Substitutions in a minibinder against a putative acetyltransferase

The target was a putative acetyltransferase from Streptomycetaceae.

Target sequence: MPATTTFADKPTLLGAKVLLRPVRPEEDLPMLRVMLNDPDVLRYTSDAYTPVAPAWDEAMERRITDWYTTRNDQPDRLDLIVVDRATGRGVGEVVLNEWDEPNRACNLRIALGPDGRDRGLGTEAVRLLTDHALRALGLNRVSLSVYAFNERGRRAYEKAGFQVEGVRRQVLRWGDEWIDDIDMAALADHWT

Starting binder sequence: MRKVELLRRALESGENAEDDDYKLVVKPELGDRGDPTTRAFLFEKVDGKLVLIHERILDKGPI

Folding the sequences together gives this model.
């Protein structure tokens, strides 16, 4: 059976600590709304001399609802929920996007909420989805970038099998300081 | 401390970070194309109040 290069099939991938599954909008939106509308941010900004976090409004609600209800219909990206197997709860998402079909390549993104961090879940989620891309889908290359200040993130990607390819200097101004971006990739020939 | 160190601490802890002079607040958010991102707010502490001096979208999430 020939390998498909489309991301139209949305898999469920089982690991030791995590399960990656397609978005279930009815189940996932309540948790995502809570994460995206963090009340601690609103509380702290009420004491600020120059307030404001944006208020959660109807336009934001509509944008979030539209985004997550359409993820499984997208043939050029994979969006999977990271589920913590110990609790059965979604703790974030892991994504393949920027599909470069002629070059058999794509980008990887991950975002975990606080309940998903510092327990090896991110490393396993990245490894599971990268393994799927390189072995099941037949891609040659999965790439990502990570800000240089995010040392824990870089180490997690290295543990998952990614290698540094370079540094883009001073991509982001932050006050009177500059932030570098580190480019990393995993390649099929060296994937274990 | 360096302002970038506040970012590192916030990303690693999943919580806001601060020192004597500054407070960093982070918020998950959907980006311009709907992808999850993090918005970071840098406040300076002035006379017992917080003054917003920088706000940036970080297009790479914590892990």

Nothing here was measured; every structure and outcome is a prediction.

Candidate 1. Changing binder lysine 23 to tryptophan and glycine 34 to tryptophan was computed to be unfavorable relative to the start, which remained the working design. Lys23 had no steady target contact, while the Gly34 backbone hydrogen-bonded to target Trp67. The variant could not be placed reliably. A large ring may have disturbed the backbone at position 34, but neither substitution was tested alone.

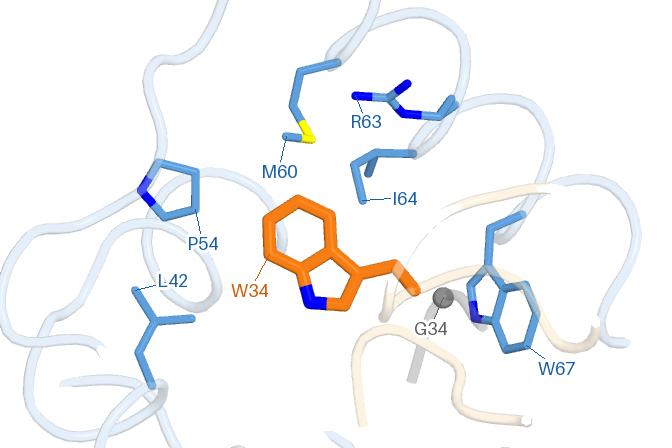
Glycine 34 to tryptophan near target Arg63, Ile64 and Trp67, with the old residue gray, the new one orange and the target blue. The close-ups each come from a single predicted structure, whose polar contacts are dashed; some don't hold up in repeat predictions, and the text doesn't count them.

Candidate 2. Leucine 11 to lysine with aspartate 35 to tryptophan was computed to be unfavorable. Leu11, on the binder's helix, had rested against target Phe149 and Asn150, and Asp35, on its second strand, had formed a salt bridge with target Arg77. The binding geometry became uncertain, perhaps from putting a charge into a nonpolar contact, removing the ion pair, or both.

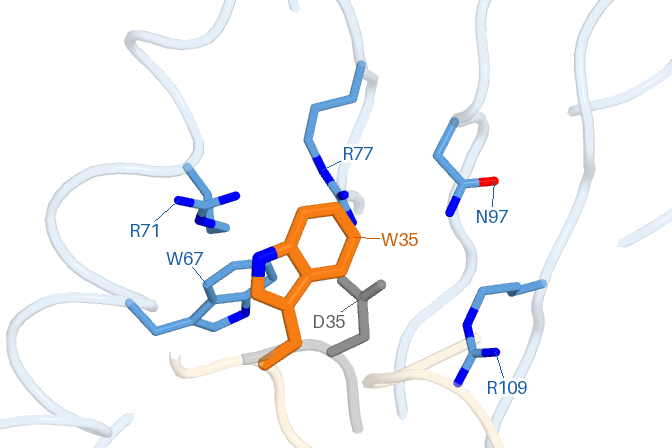
Aspartate 35 to tryptophan, overlaid on the earlier pose, with target Trp67, Arg77 and Arg109.

Candidate 3. Threonine 37 to valine was computed to be favorable and entered the working design. Both residues only grazed target Arg109, and binder Arg8 lost its contact with target Phe149, so the contacts did not explain the gain. Valine replaces a hydroxyl with a methyl while keeping the branched shape that suits a strand.

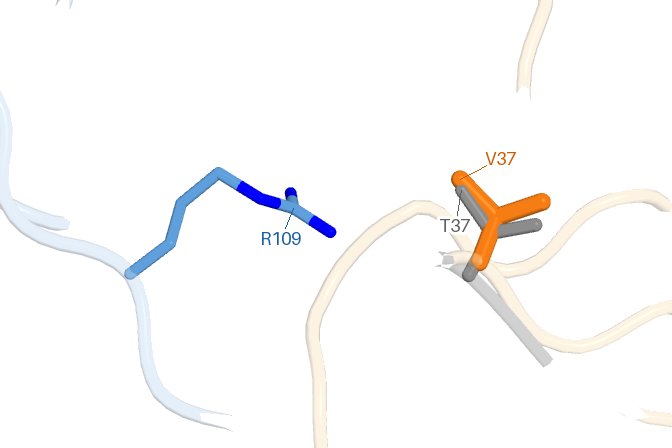
Threonine 37 to valine beside target Arg109.

Candidate 4. Proline 28 to aspartate, in the first strand, was computed to be strongly unfavorable. The proline had lain against target Met35 and Leu36, and no dependable complex emerged for the variant. A carboxylate would probably have to shed water against these nonpolar side chains with little compensation.

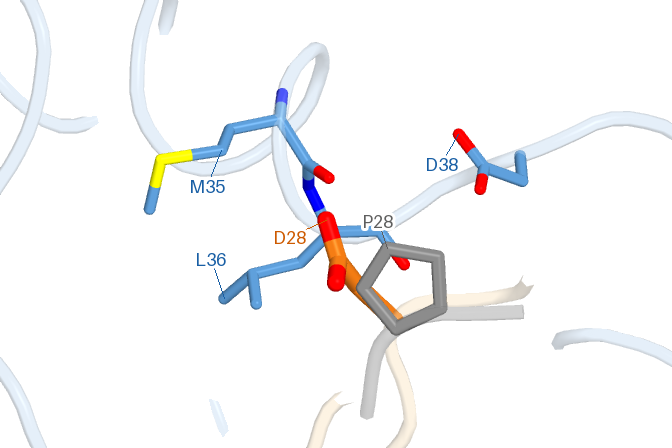
Proline 28 to aspartate, overlaid on the earlier pose, with target Met35, Leu36 and Asp38.

Candidate 5. Together, glutamate 12 to valine and leucine 42 to phenylalanine were computed to be unfavorable. In the working design, Glu12 only brushed target Asp118 and Arg152, whereas Leu42 packed against target Trp174. The new contacts were uncertain. Phenylalanine may have crowded the tryptophan, or valine, a poor helix former, may have unsettled the helix.

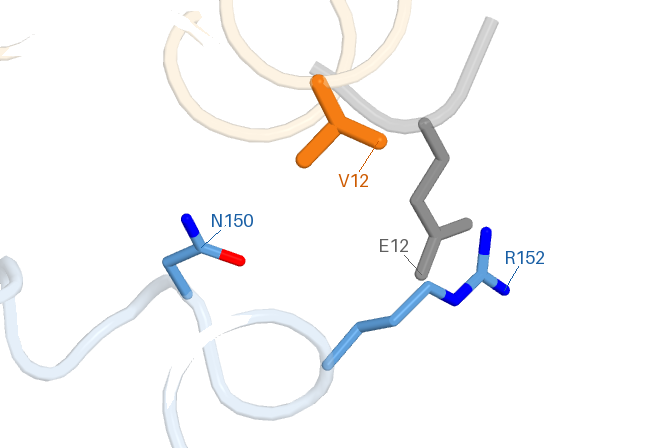
Glutamate 12 to valine near target Asn150 and Arg152.

Candidate 6. For leucine 7 to tyrosine, the computed effect was strongly unfavorable. Leu7 had reached from the helix to two aromatic target residues, Phe149 and Trp174. The variant had no trustworthy placement, suggesting that this site could not accommodate a longer, rigid side chain with a polar tip.

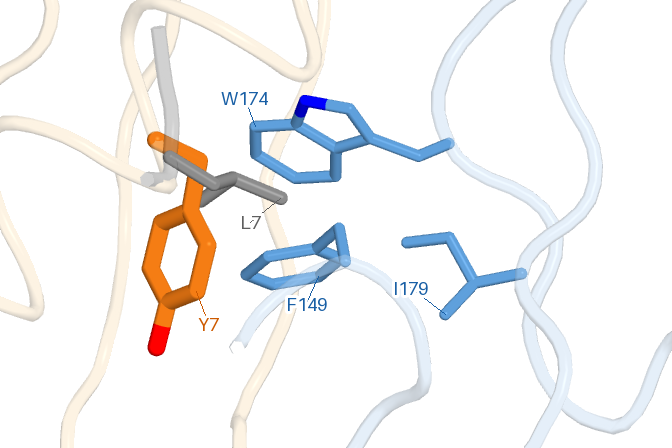
Leucine 7 to tyrosine among target Phe149, Trp174 and Ile179.

Candidate 7. Lysine 27 to leucine plus leucine 30 to glycine was computed to be strongly unfavorable. On the first strand, Lys27 had contacted target Val41, and Leu30 had covered target Ile64 and Trp67. The binder's position was no longer well defined. Glycine removes a hydrophobic side chain and loosens the backbone, a plausible cause, although the substitution at 27 may have contributed.

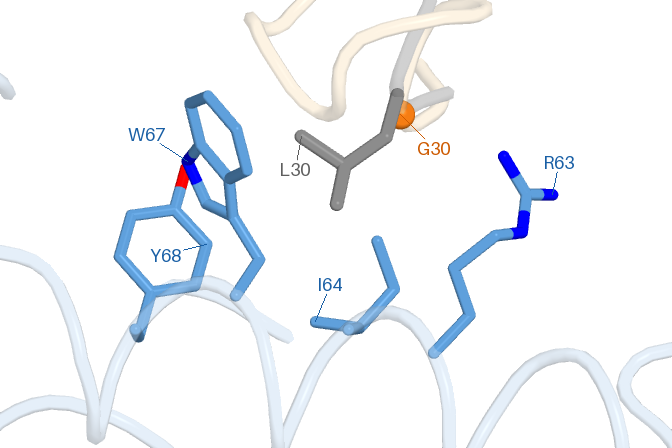
Leucine 30 to glycine opposite target Arg63, Ile64, Trp67 and Tyr68.

Candidate 8. In the binder's terminal loop, aspartate 59 to lysine with isoleucine 63 to methionine was computed to be unfavorable. Asp59 had hydrogen-bonded to target Tyr147 and made a backbone hydrogen bond with target Arg109. Ile63 had sat in a pocket of target Ile110, Gly122, Gly153, Ala156 and Tyr157. With no reliable model of the variant, repulsion between lysine and Arg109 and a poorer fit of flexible methionine both remained possible.

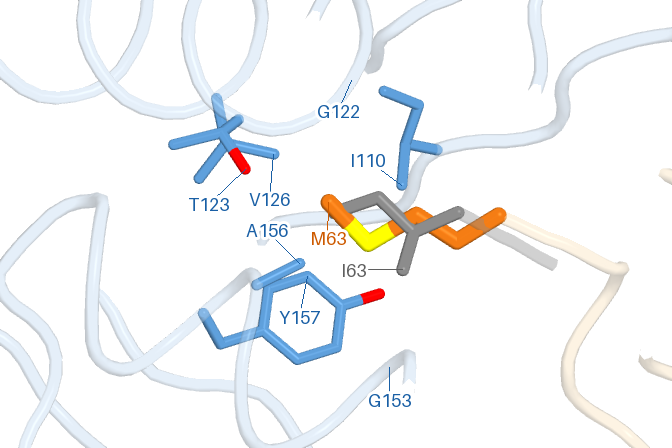
Isoleucine 63 to methionine among target Ile110, Gly122, Ala156 and Tyr157.

Candidate 9. Leucine 7 to glutamine was computed to be strongly unfavorable. The packing against target Phe149 and Trp174 gave way to an uncertain arrangement. Because glutamine is close to leucine in size, bulk alone seemed unlikely to explain both this and the tyrosine result. The site appeared to prefer a compact, nonpolar side chain.

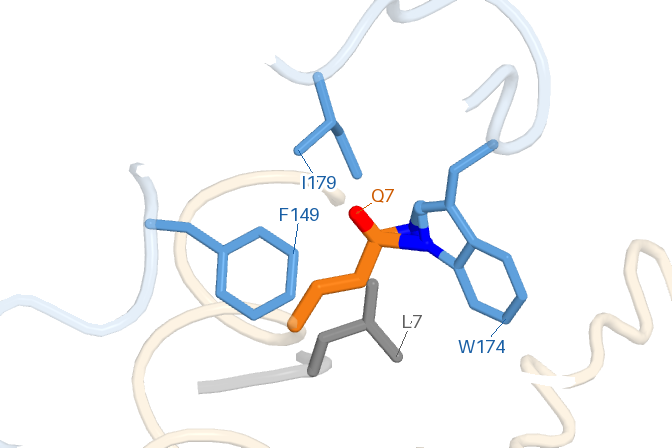
Leucine 7 to glutamine among target Phe149, Trp174 and Ile179.

Candidate 10. Changing aspartate 35 to tyrosine was computed to be strongly unfavorable. Asp35 had paired with target Arg77, hydrogen-bonded to target Asn97 and touched target Trp67 and Arg109. Like the earlier variant with tryptophan here, this one could not be positioned with confidence. The polar site probably suited a small anion better than a ring, despite the nearby negative charge of target Asp79.

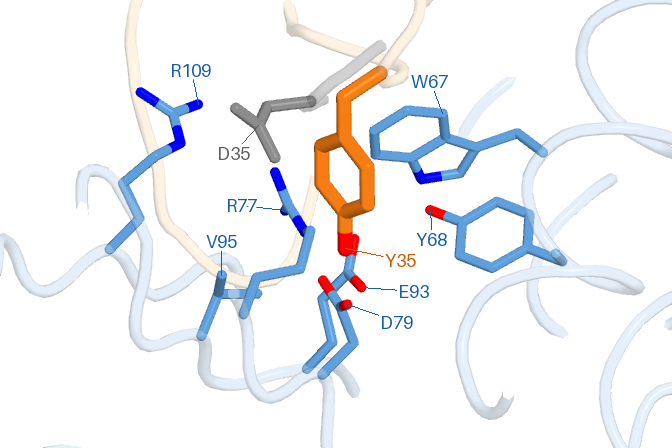
Aspartate 35 to tyrosine, overlaid on the earlier pose, with target Trp67, Arg77, Asp79 and Arg109.

Candidate 11. Proline 36 to tyrosine was computed to be about neutral and was not kept. Tyrosine preserved the contact with target Glu93 and the backbone hydrogen bond to target Arg109. It also reached target Leu32, Met35, Leu36 and Ala111 and hydrogen-bonded to target Tyr68. Binder Pro28 lost its contact with Leu36, however, so the ring may partly have displaced existing packing.

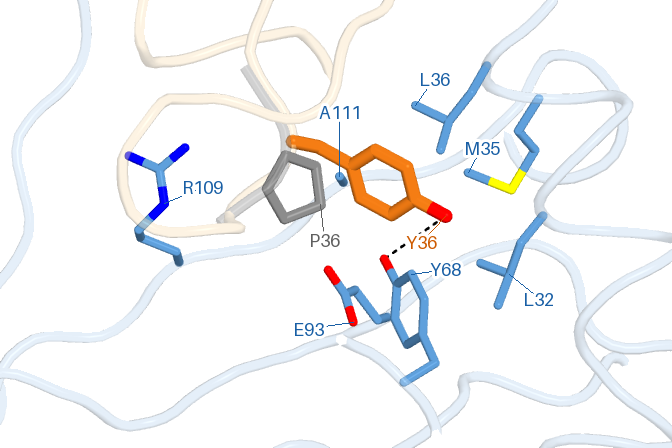
Proline 36 to tyrosine with target Leu36, Tyr68, Glu93 and Arg109.

Candidate 12. Glutamate 12 to tryptophan made no clear computed difference, and glutamate stayed. Where Glu12 had skimmed the surface, tryptophan lay against target Asn150, Arg152 and Gly153 and hydrogen-bonded to Asn150. Elsewhere, binder Val51 lost contact with target Tyr49. Extra contact at this helix position did not improve predicted binding.

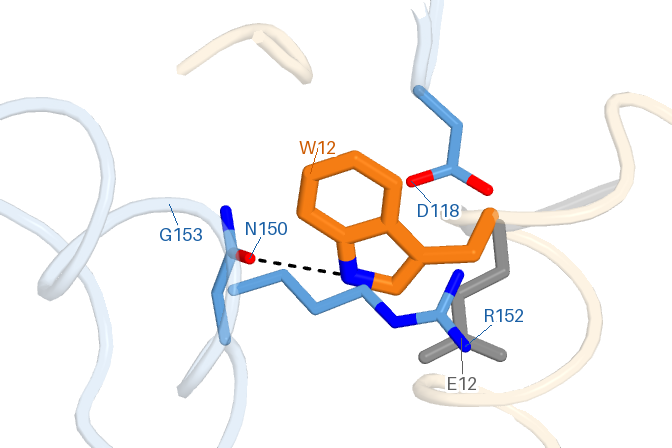
Glutamate 12 to tryptophan near target Asp118, Asn150, Arg152 and Gly153.

Candidate 13. Asparagine 16 to proline with phenylalanine 43 to valine was computed to be favorable, and both were carried forward. In the loop after the helix, Pro16 packed against target Tyr44, which asparagine had hardly reached. Val43 gave up the second strand's phenylalanine contacts with target Thr45 and Val52 and only grazed target Tyr49. Binder Arg8 regained target Phe149, while binder Leu11 lost target Asn150, and binder Leu50 and Val51 lost their respective backbone hydrogen bond and packing with Tyr49. Proline may have stiffened the loop and suited the aromatic face, but its contribution was not isolated.

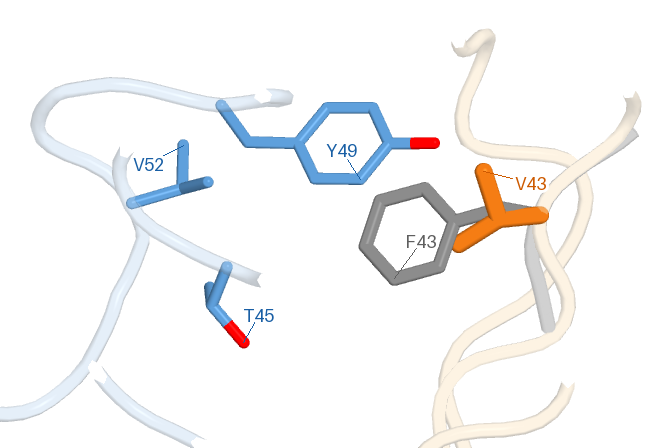
Phenylalanine 43 to valine near target Thr45, Tyr49 and Val52.

Candidate 14. Proline 28 to isoleucine, combined with valine 43 to phenylalanine, was computed to be favorable and gave the next working design. Ile28 met the same target Met35 and Leu36 as proline, consistent with the nonpolar preference suggested by the aspartate result. The restored Phe43 contacted target Thr45, Ala48 and Val52. Binder Leu11, Arg56 and Pro62 gained contacts with target Asn150, Leu172 and Ala111, respectively. Binder Asp35 and His54 lost packing with target Trp67 and Arg173, and binder Asp59 lost a backbone hydrogen bond to target Tyr147. Either substitution could have supplied the benefit.

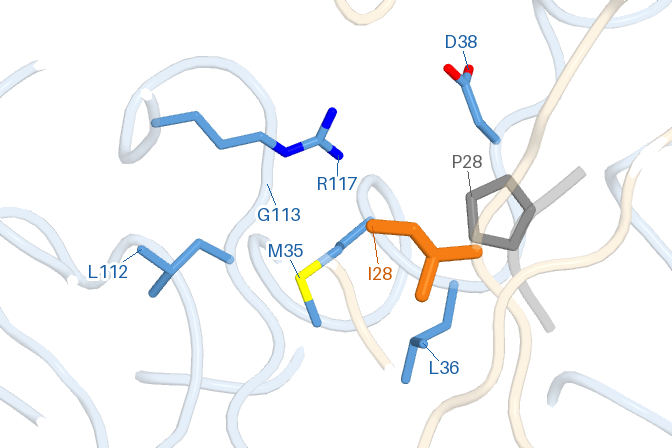
Proline 28 to isoleucine near target Met35, Leu36 and Asp38.

Candidate 15. Leucine 24 to valine was computed to be favorable and was retained. This first-strand position kept its contact with target Trp174, while binder His54 recovered target Arg173 and binder Asp59 recovered its backbone hydrogen bond to target Tyr147. The smaller, strand-favoring valine may have let the sheet settle more closely against the target.

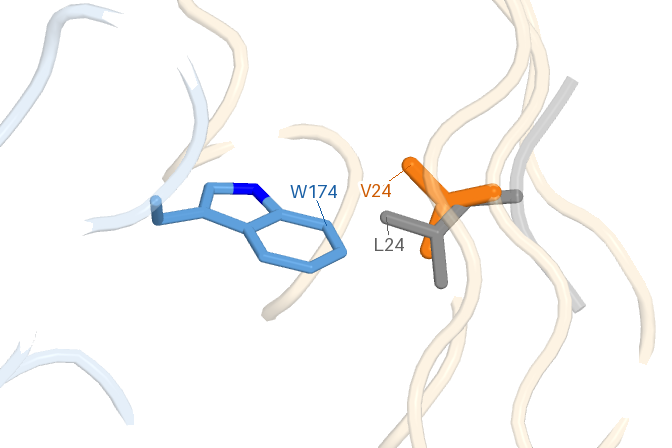
Leucine 24 to valine beside target Trp174.

Candidate 16. The pair of leucine 30 to phenylalanine and leucine 42 to glycine was computed to be unfavorable and was dropped. Phe30 kept target Arg63, Ile64 and Trp67 and added target Leu36 and Met60, but Gly42 scarcely reached target Trp174. Binder Val4 and Asp32 gained interactions, while binder His54, Arg56 and Asp59 lost some. Removing leucine from beside Trp174 may have outweighed the new packing, though the two substitutions were not separated.

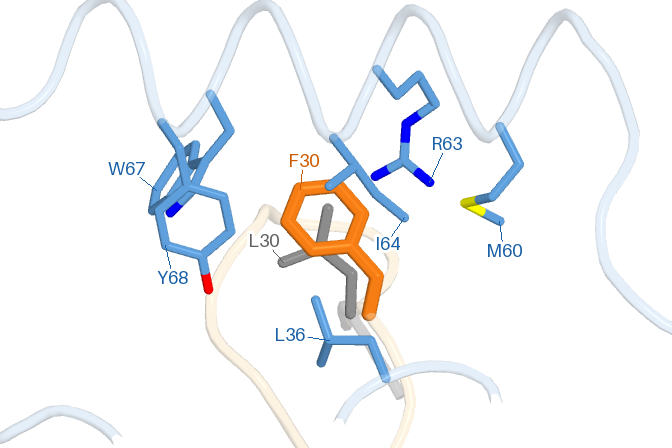
Leucine 30 to phenylalanine with target Leu36, Met60, Arg63, Ile64 and Trp67.

The best design was candidate 15, computed to be far more favorable than the start. It carried asparagine 16 to proline, leucine 24 to valine, proline 28 to isoleucine and threonine 37 to valine.

Final binder sequence: MRKVELLRRALESGEPAEDDDYKVVVKIELGDRGDPVTRAFLFEKVDGKLVLIHERILDKGPI

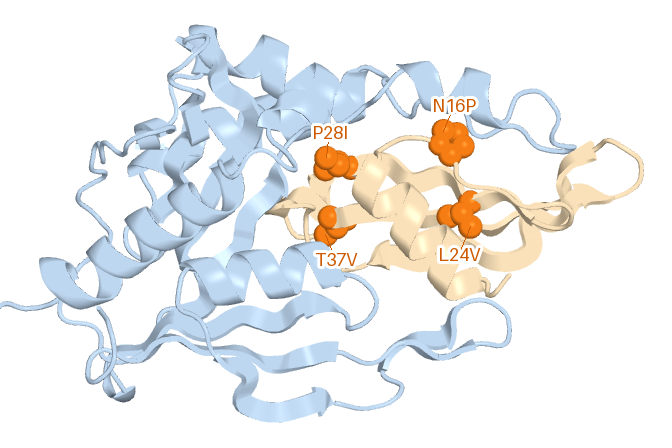
The final complex, with the target pale blue, the binder pale orange and side chains that differ from the start as orange spheres.

Against this target, the predictions favored moderately sized nonpolar side chains around target Phe149 and Trp174, most clearly binder Leu7 and Val24, with weaker evidence from paired substitutions for Leu11 and Leu42. They also favored a nonpolar residue at binder position 28 against target Met35, aspartate at 35 facing target Arg77, and valine at 37. The best model further placed binder Pro16 on target Tyr44, binder Leu30 on target Ile64 and Trp67, binder Phe43 on target Thr45, binder Asp59 beside target Arg109, and binder Ile63 in the pocket at target Ile110 and Tyr157, though none of these was tested alone.

The predictions argued against polar or oversized residues at binder position 7, a negative charge at 28, an aromatic ring at 35 and, less certainly, glycine at 30 or 42. Larger rings at 12 and 36 were tolerated, but their added contacts brought no computed gain.